The target is a DUF6984 domain-containing protein from Gammaproteobacteria, and the sequence used may represent only one domain. Its site spans several strands and adjoining loops, with a mixture of aromatic, aliphatic and charged side chains.

Target sequence: MHLLFILEFKHMKDLRSPSQTENAILNILASHEFPGNIEIKNQLNNCKVRTIDKDGSIEIKINADKKRANVKERIPVEAKLETDTYPIYFLLHVIDGYAVELEVYKADSSGYDHINKIENLSKLHVFA

The binder is a 112-residue nanobody (VHH), numbered sequentially along its chain, as is the target.

Starting sequence: EVQLVESGGGLVQAGGSLRLSCVASGITIKYHRTAWYRQPPGNERDWVATIYRSREHYADSVKGRFTVSRDNAKNTLYLQMNSLEPEDTATYYCWDHRNSIWGQGTLVTVSS

A model of the two together, with the target as the first chain:
């Protein structure tokens, strides 16, 4: 078994259901109005995810039988959370009509695991 | 293969200006979160500025004096440094978050 093939195989095995907070953020983003958001929202039902960095970004795997969304923008929707220092951003990536990643980062690259530190999701400012 | 190459460093008098460049290859900087860091002699690397999409953020120590920008056609990141002070003396690095790749750095020396 080639090393790259083994790593890809292991990558698929480490997928999990989104946490309650992850699912809530994804639903908030996909409920905002943008072209194709209804299909994206449907894709995210029962999707699988894997944490990919220290900030809490997740890779998203959509069930193969889900309908492709007509989304032109790679990042059709995002959210901002103000903090005492620098804001935290949440970006939904869509490639070839499928949600593929929720990117999470703080503007100064400080801290870690920002997604699990959100006290109040109503403070997210969503925009397209 | 991803590479970042900084240039534009040198010796400048306090109060002067410099523009640093970071040429990227193997990535399209339009789609990448990129940043400038600096390492003063004998110290750790400090964050200076981040540019991502249409947003720019700056460390407090450089706000109003430094401007980060990019030219997507040249795949190049810039740092315009004005009103330079001796405390700005450092090796300046560009950084691509997704690949965790640093450039080799360019030295800026600000003399009084």
């Amino acid at each position: 078994m080639h090393l790259l093939f083994i790593l890809e195989f292991k990558h698929m095995k480490d997928l999990r259901s989104p946490s309650q907070t992850e699912n809530a953020i994804l639903n908030i983003l996909a409920s905002h109005e943008f072209p194709g958001n209804i299909e994206i929202k449907n894709q995210l039902n029962n999707c699988k995810v894997r944490t990919i960095d220290k900030d809490g970004s997740i890779e998203i795997k959509i069930n193969a039988d889900k309908k492709r969304a007509n989304v032109k923008e790679r990042i059709p929707v995002e959210a901002k959370l103000e903090t005492d220092t620098y804001p935290i951003y949440f970006l939904l990536h869509v490639i070839d009509g499928y949600a593929v990643e929720l990117e999470v980062y703080k503007a100064d690259s400080s801290g870690y695991d920002h997604i699990n530190k959100i006290e109040n999701l109503s403070k997210l400012h969503v925009f397209a | 293969e991803v590479q970042l190459v900084e240039s534009g460093g040198g010796l400048v008098q306090a109060g002067g200006s410099l523009r640093l460049s970071c040429v990227a290859s193997g990535i399209t900087i339009k789609y990448h979160r990129t940043a400038w860091y600096r390492q003063p002699p004998g110290n750790e690397r400090d964050w200076v500025a981040t540019i991502y999409r249409s947003r720019e953020h700056y460390a407090d120590s450089v706000k109003g004096r430094f401007t980060v920008s990019r030219d997507n056609a040249k795949n190049t990141l810039y740092l315009q440094m004005n009103s330079l002070e001796p405390e700005d003396t450092a090796t300046y690095y560009c950084w691509d978050h997704r690949n965790s790749i640093w450039g080799q750095g360019t030295l800026v020396t600000v003399s009084s």

All structures and effects described here come from computation, not experiment. Each design is built on and compared with the reference, the best sequence so far, and its replacements are carried forward only if it becomes the new reference. Residues belong to the binder unless assigned to the target.

## Design 1

Two CDR2 residues change, Arg53 to Gly and His57 to Met. Arg53 touches target Ile75 and forms a salt bridge with Glu78, while His57 rests against target Pro87, Tyr89 and Ala107. The pair is predicted to render the binder much less potent at binding.

Gly53 makes no lasting contact, and Met57 trades target Pro87 for Tyr105. Arg55 and Tyr58 lose hydrogen bonds to target Tyr105 and Tyr86, respectively, suggesting a less well seated loop.

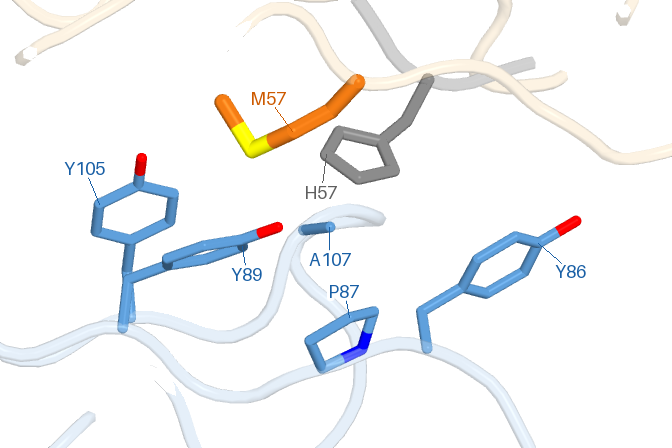
His57 to Met beside target Pro87, Tyr89 and Ala107, with the old side chain gray, the new one orange and target residues blue. These views use one predicted model apiece and draw its polar contacts as dashes; the description keeps to bonds found in a majority of the models.

## Design 2

The replacements are Arg33 to Val in CDR1, against target Tyr105, and His57 to Trp. Their predicted effect on binding is strongly favorable, and this design becomes the reference.

Val33 keeps its contact, while Trp57 spreads across target Tyr86, Tyr89, Tyr105 and Ala107. Framework Trp47 gains a hydrogen bond to the target's Ala107 backbone, although Tyr52 leaves target Glu103 and Tyr105. A compact nonpolar residue and a broad ring plausibly suit this tyrosine-rich surface, but their contributions cannot be separated.

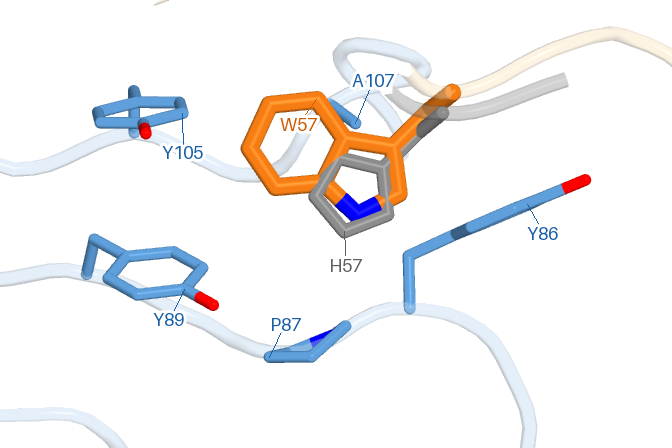
His57 to Trp among target Tyr86, Tyr89, Tyr105 and Ala107.

## Design 3

Tyr31 to Phe alters a CDR1 contact with target Arg74, while Val33 to Arg and Trp57 to His restore the starting residues over the target's tyrosines. These binder replacements are predicted to weaken binding greatly.

Phe31 leaves target Arg74, and His57 gives up target Tyr86 and Tyr105. Framework Tyr37 and Trp47 lose hydrogen bonds to target Ser109 and Ala107. Undoing the previous gain probably explains much of the decline.

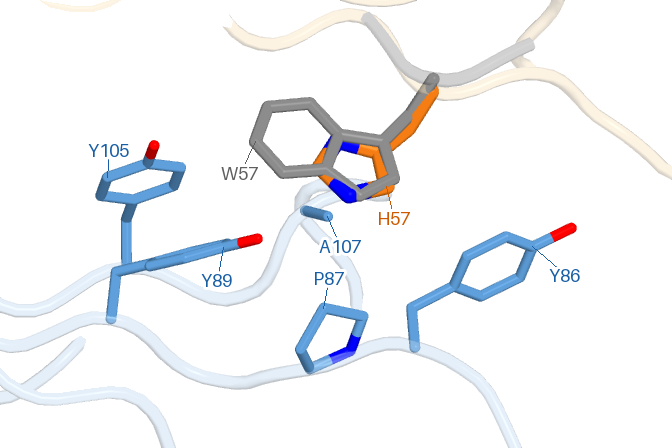
Trp57 to His near target Tyr86, Pro87, Tyr89 and Tyr105.

## Design 4

Arg55 to Gly is combined with Trp57 to His. CDR2 Arg55 pairs with target Glu78 and, like Trp57, lies against target Tyr89. The resulting sequence is expected to bind far more loosely.

Gly55 holds no contact, although Ser54 picks up target Glu78 and Phe127, and His57 hydrogen-bonds to target Tyr89. These apparently do not compensate for the empty position 55 and smaller ring.

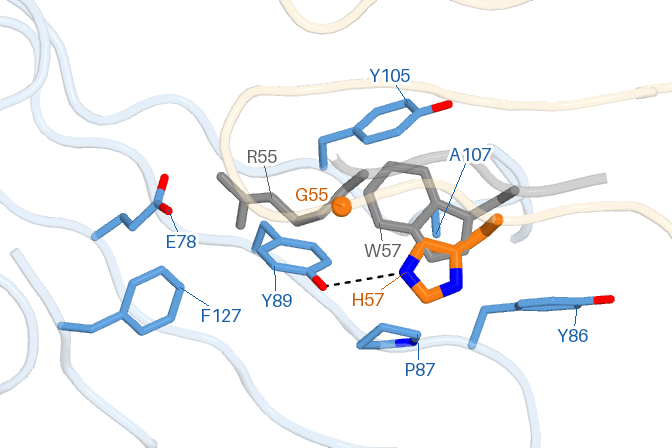
Trp57 to His and Arg55 to Gly near target Glu78, Tyr89 and Phe127.

## Design 5

Thr50 to Tyr and Arg53 to Gln both fall in CDR2. Thr50 hydrogen-bonds to the target's Ala107 backbone, and Arg53 binds target Glu78 and the Ile75 backbone. Together they likely make a much looser binder than the reference.

Tyr50 meets target Tyr105 and Ser109 but loses the backbone bond, and Gln53 disengages. Threonine's short reach may be what places a hydroxyl against this target loop.

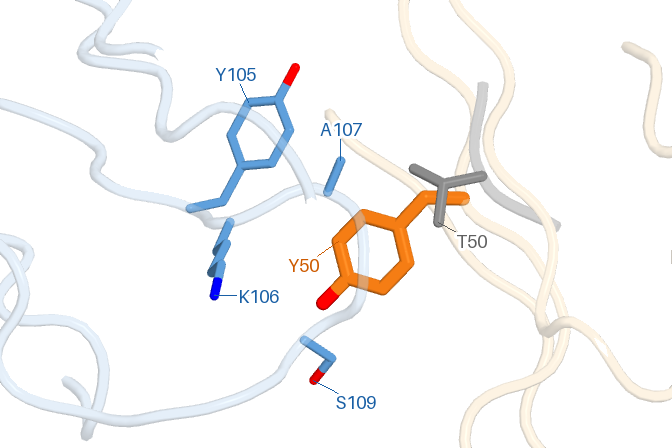
Thr50 to Tyr beside target Tyr105, Ala107 and Ser109.

## Design 6

Tyr31 to Leu changes the residue against target Arg74, and Arg53 to Tyr changes a partner of target Ile75 and Glu78. In the model, this renders the binder less potent at binding.

Leu31 still touches target Arg74, whereas Tyr53 finds no stable partner. Leucine may suit arginine less well than an aromatic face does, but the contacts leave the cause uncertain.

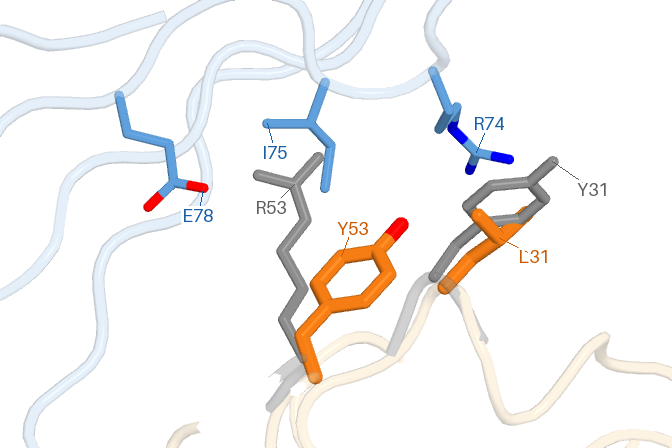
Tyr31 to Leu and Arg53 to Tyr near target Arg74, Ile75 and Glu78.

## Design 7

Tyr31 to Leu recurs with Arg55 to Gln, at the salt bridge to target Glu78, and Tyr58 to Phe, in CDR2, where the backbone bonds to target Tyr86. The computed effect on binding is severely detrimental.

Phe58 preserves that bond, but Leu31 only grazes target Ile75. Gln55 hydrogen-bonds to target Tyr89, leaving Glu78 to the binder's Tyr52. The shifted contacts suggest a poorer fit across CDR2.

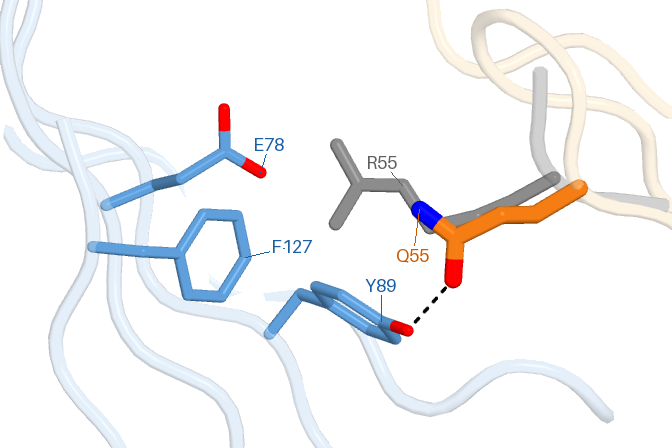
Arg55 to Gln near target Glu78, Tyr89 and Phe127.

## Design 8

Val33 to Pro, against target Tyr105, accompanies Arg98 to Tyr in CDR3. Arg98 lies along target His93 and Glu103 and pairs with Glu101, close to the target's like-charged Arg74. The two replacements substantially weaken predicted binding.

Pro33 retains its contact, and Tyr98 touches target His2 and hydrogen-bonds to Glu103. A neutral ring cannot replace the salt bridge, a likely cost, and proline may also constrain CDR1.

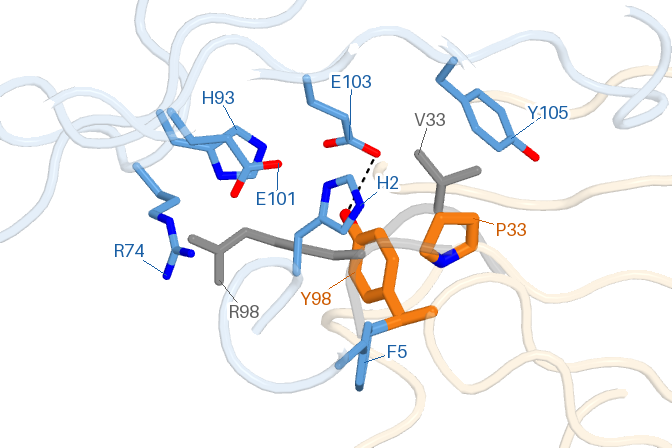
Arg98 to Tyr and Val33 to Pro near target Glu101, Glu103 and Tyr105.

## Design 9

The replacements are Tyr52 to Glu, Arg55 to Ile and Arg98 to Tyr. CDR2 Tyr52 covers target Ile75 and Leu91, and the arginines pair with target Glu78 and Glu101. This sequence is predicted to bind much more loosely.

No reliable bound arrangement emerges, so new contacts are unknown. Adding an acid while removing positive charges probably conflicts with the target's glutamates.

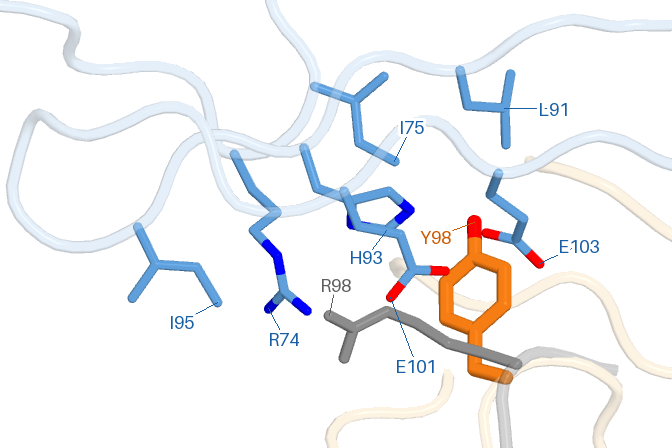
Arg98 to Tyr, overlaid on the reference pose, near target His93, Glu101 and Glu103.

## Design 10

Thr50 to Gln lengthens the residue bonded to target Ala107, and Tyr52 to Glu changes the ring over target Ile75 and Leu91. The pair likely makes a far looser binder than the reference.

The model again cannot place the binder with certainty. Glutamate, common to both designs, would plausibly be unwelcome on a nonpolar patch near acidic residues.

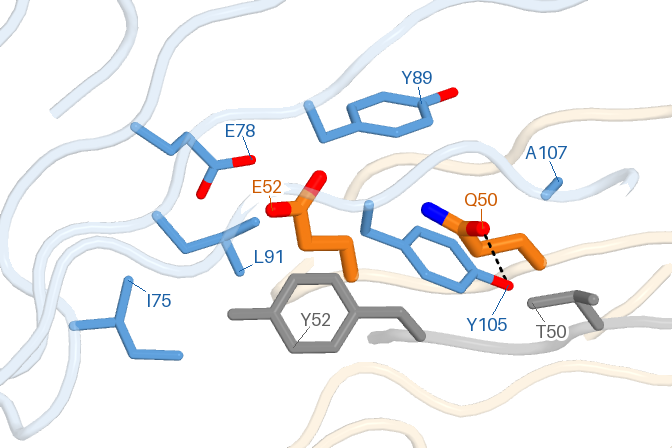
Tyr52 to Glu and Thr50 to Gln near target Ile75, Leu91 and Ala107.

## Design 11

Tyr52 to Arg, Arg55 to Lys and Tyr58 to Ile alter contacts with target Ile75 and Leu91, Glu78 and Tyr89, and Tyr86, respectively. They are expected to render the binder much less potent at binding.

Arg52 takes over target Glu78 but leaves Ile75, Lys55 approaches target Lys80, and Ile58 scarcely reaches target Tyr86. Charge repulsion and the lost backbone bond may both contribute.

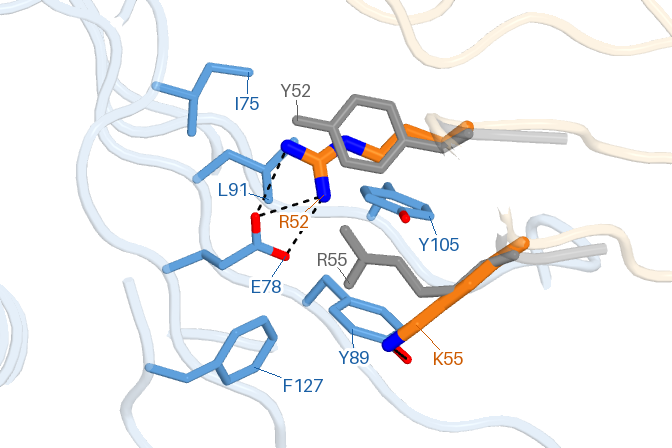
Tyr52 to Arg and Arg55 to Lys near target Glu78, Tyr89 and Leu91.

## Design 12

Tyr52 to Arg, over target Ile75 and Leu91, is now paired with Arg55 to Glu, opposite target Glu78. The predicted effect on binding is strongly detrimental.

Arg52 pairs with target Glu78, and Glu55 pairs with target Lys80 and hydrogen-bonds to Tyr89. Even with these charges matched, the lost contacts, including target Ile75, appear to matter more.

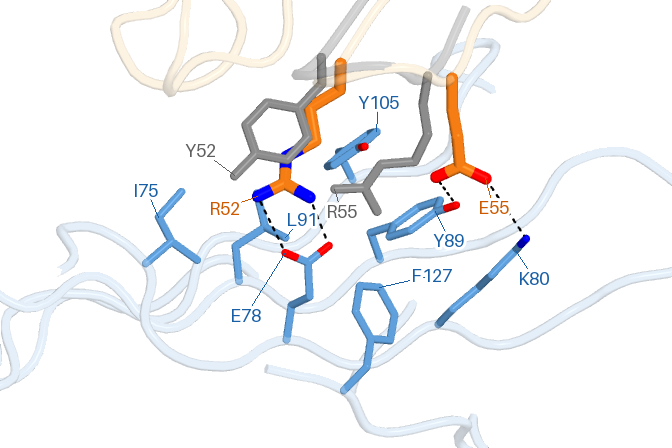
Tyr52 to Arg and Arg55 to Glu near target Ile75, Glu78 and Lys80.

## Design 13

Tyr31 to Glu, against target Arg74, is combined with His97 to Trp in CDR3. His97 hydrogen-bonds to target Asp55, Glu103 and the Val104 backbone and touches Tyr105. These binder replacements are predicted to weaken binding greatly.

The binder's placement becomes uncertain. Tryptophan may be too bulky and nonpolar for this acidic cluster, though Glu31 could also be responsible.

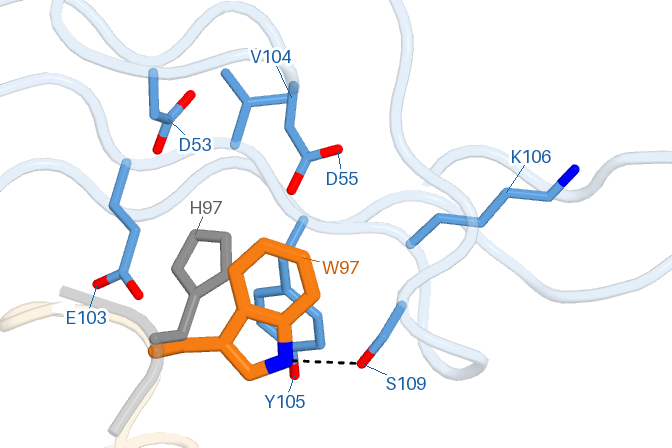
His97 to Trp among target Asp55, Glu103, Val104 and Tyr105.

## Design 14

Tyr58 to Asp changes the residue bonded to target Tyr86, and Arg98 to Ile changes the partner of target Glu101. The sequence containing both is modelled to bind more loosely.

Asp58 keeps the bond, which needs only its backbone. Ile98 touches target Glu101 and Glu103 but cannot complement their charge, the likelier source of the decline.

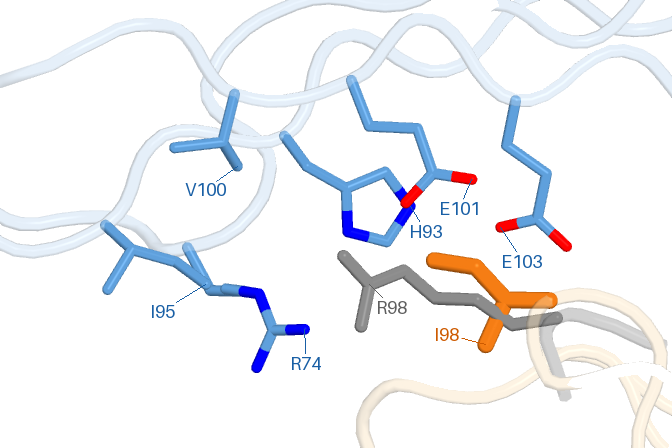
Arg98 to Ile near target His93, Glu101 and Glu103.

## Design 15

Tyr52 to Phe removes a hydroxyl from the ring over target Ile75 and Leu91, and Arg53 to Gly removes a side chain paired with target Glu78. The combination likely makes a tighter binder, and it becomes the reference.

Phe52 keeps its nonpolar contacts, Gly53 has no persistent partner, and Arg55 gains a hydrogen bond to target Tyr105. Phenylalanine may be easier to bury here. Gly53 also appears in design 1, so its effect seems to depend on its neighbors.

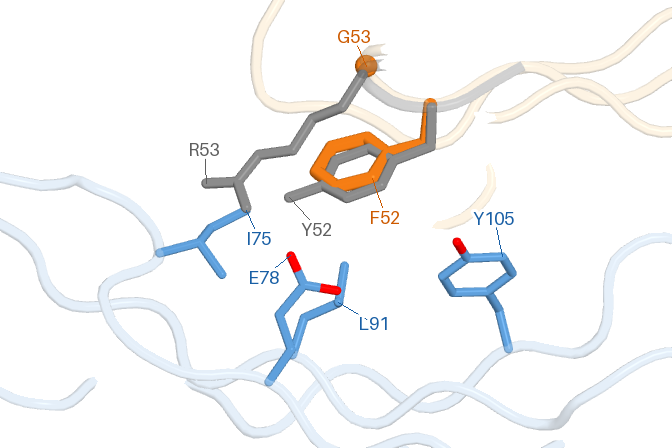
Tyr52 to Phe and Arg53 to Gly near target Ile75, Glu78 and Leu91.

## Design 16

Arg55 to Trp and Arg98 to Asn replace the salt-bridge partners of target Glu78 and Glu101. They are predicted to render the binder far less potent at binding.

No dependable complex is obtained. With Arg53 already gone, the binder probably has too little left to complement the target's acids.

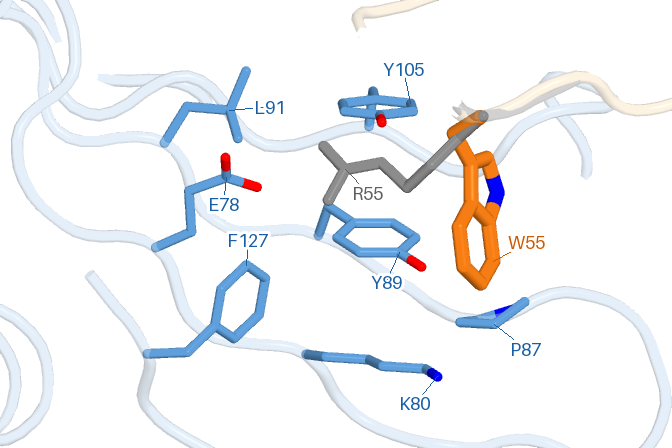
Arg55 to Trp, overlaid on the reference pose, near target Glu78, Tyr89 and Phe127.

## Design 17

Phe52 to Tyr, over target Ile75 and Leu91, joins Arg98 to Asp, opposite target Glu101, and Ser100 to Arg, at a CDR3 residue that brushes target Asp53. The computed effect on binding is severely detrimental.

The binding geometry is unresolved. Asp98 would face target Glu101 and Glu103, a probable repulsion that Arg100 apparently does not offset.

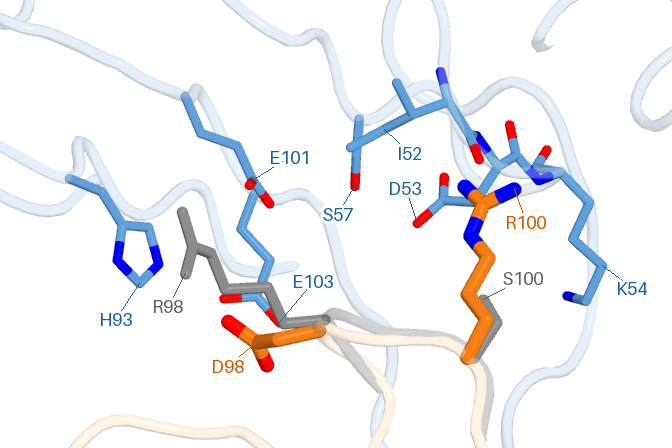
Arg98 to Asp and Ser100 to Arg, overlaid on the reference pose, near target Asp53, Glu101 and Glu103.

## Design 18

The replacements are Arg55 to Asn, opposite target Glu78, Trp57 to His, over the target's tyrosines, and His97 to Arg, between target Asp55 and Glu103. Together they strengthen predicted binding, and this design becomes the reference.

Arg97 forms salt bridges with target Asp53, Asp55 and Glu103 and retains the Val104 backbone bond. Asn55 hydrogen-bonds to target Glu78, and His57 to target Tyr89. A full positive charge in the acidic cluster is the most plausible gain, although it is not tested alone.

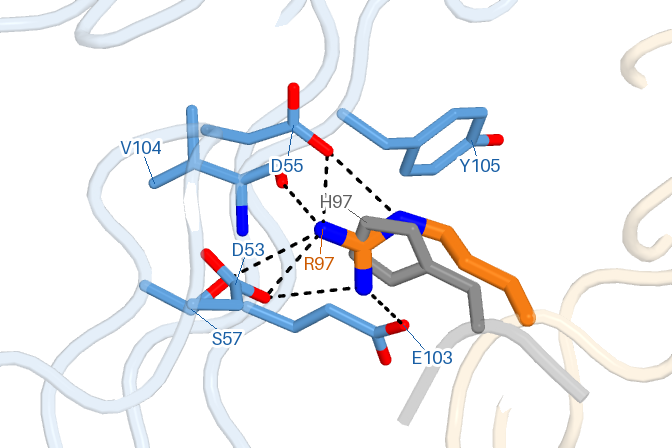
His97 to Arg among target Asp53, Asp55, Glu103 and Val104.

## Design 19

Tyr58 to Asp, at the backbone bond to target Tyr86, accompanies Arg97 to Leu, within the target's acidic cluster. This sequence is expected to bind far more loosely.

The binder has no well-defined position. Asp58 is compatible with a bound arrangement in design 14, so suspicion falls on Leu97, which can neither pair with the acids nor donate side-chain hydrogen bonds.

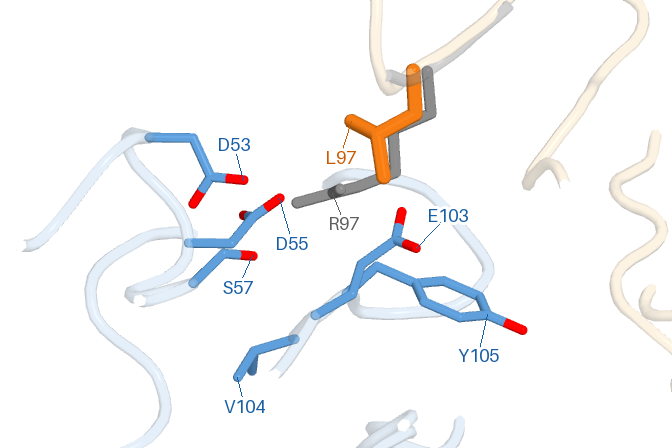
Arg97 to Leu, overlaid on the reference pose, near target Asp53, Asp55 and Glu103.

## Final design and requirements of the site

Design 18 is the best overall, with a confidently modelled interface and far better predicted binding than the start. It carries Val33, Phe52, Gly53, Asn55 and Arg97, with position 57 back at histidine.

Final sequence: EVQLVESGGGLVQAGGSLRLSCVASGITIKYHVTAWYRQPPGNERDWVATIFGSNEHYADSVKGRFTVSRDNAKNTLYLQMNSLEPEDTATYYCWDRRNSIWGQGTLVTVSS

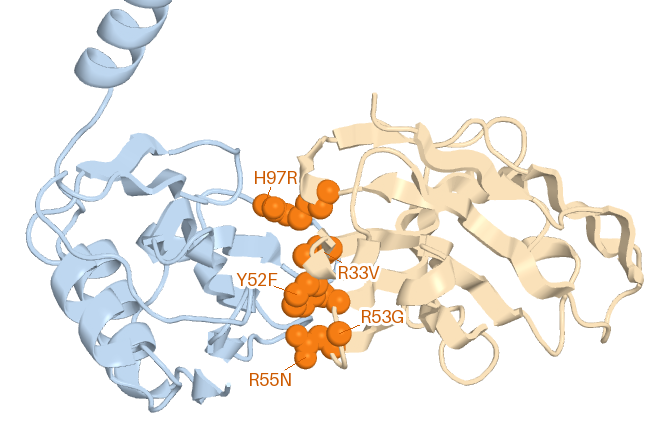
The final complex, with the target pale blue, the binder pale orange and side chains that differ from the start as orange spheres.

The predictions favor arginine at CDR3 positions 97 and 98, facing target Asp53, Asp55, Glu101 and Glu103. In CDR2, they favor phenylalanine at 52 over target Ile75 and Leu91, arginine or asparagine at 55 to engage target Glu78, and tryptophan or histidine at 57 against target Tyr89 and Ala107, depending on the accompanying residues. Glycine can serve at 53 alongside Phe52.

The favored designs also keep Tyr31 against target Arg74 and the compact Val33 against target Tyr105. Tyr37, Trp47, Thr50 and the Tyr58 backbone supply hydrogen bonds to the target loops around Tyr86, Ala107 and Ser109.

The predictions disfavor charge at 52, larger residues at 50, side chains at 55 that miss target Glu78, nonpolar residues at 97 and neutral or acidic ones at 98. Because every design changes several residues, these preferences are inferred from combinations.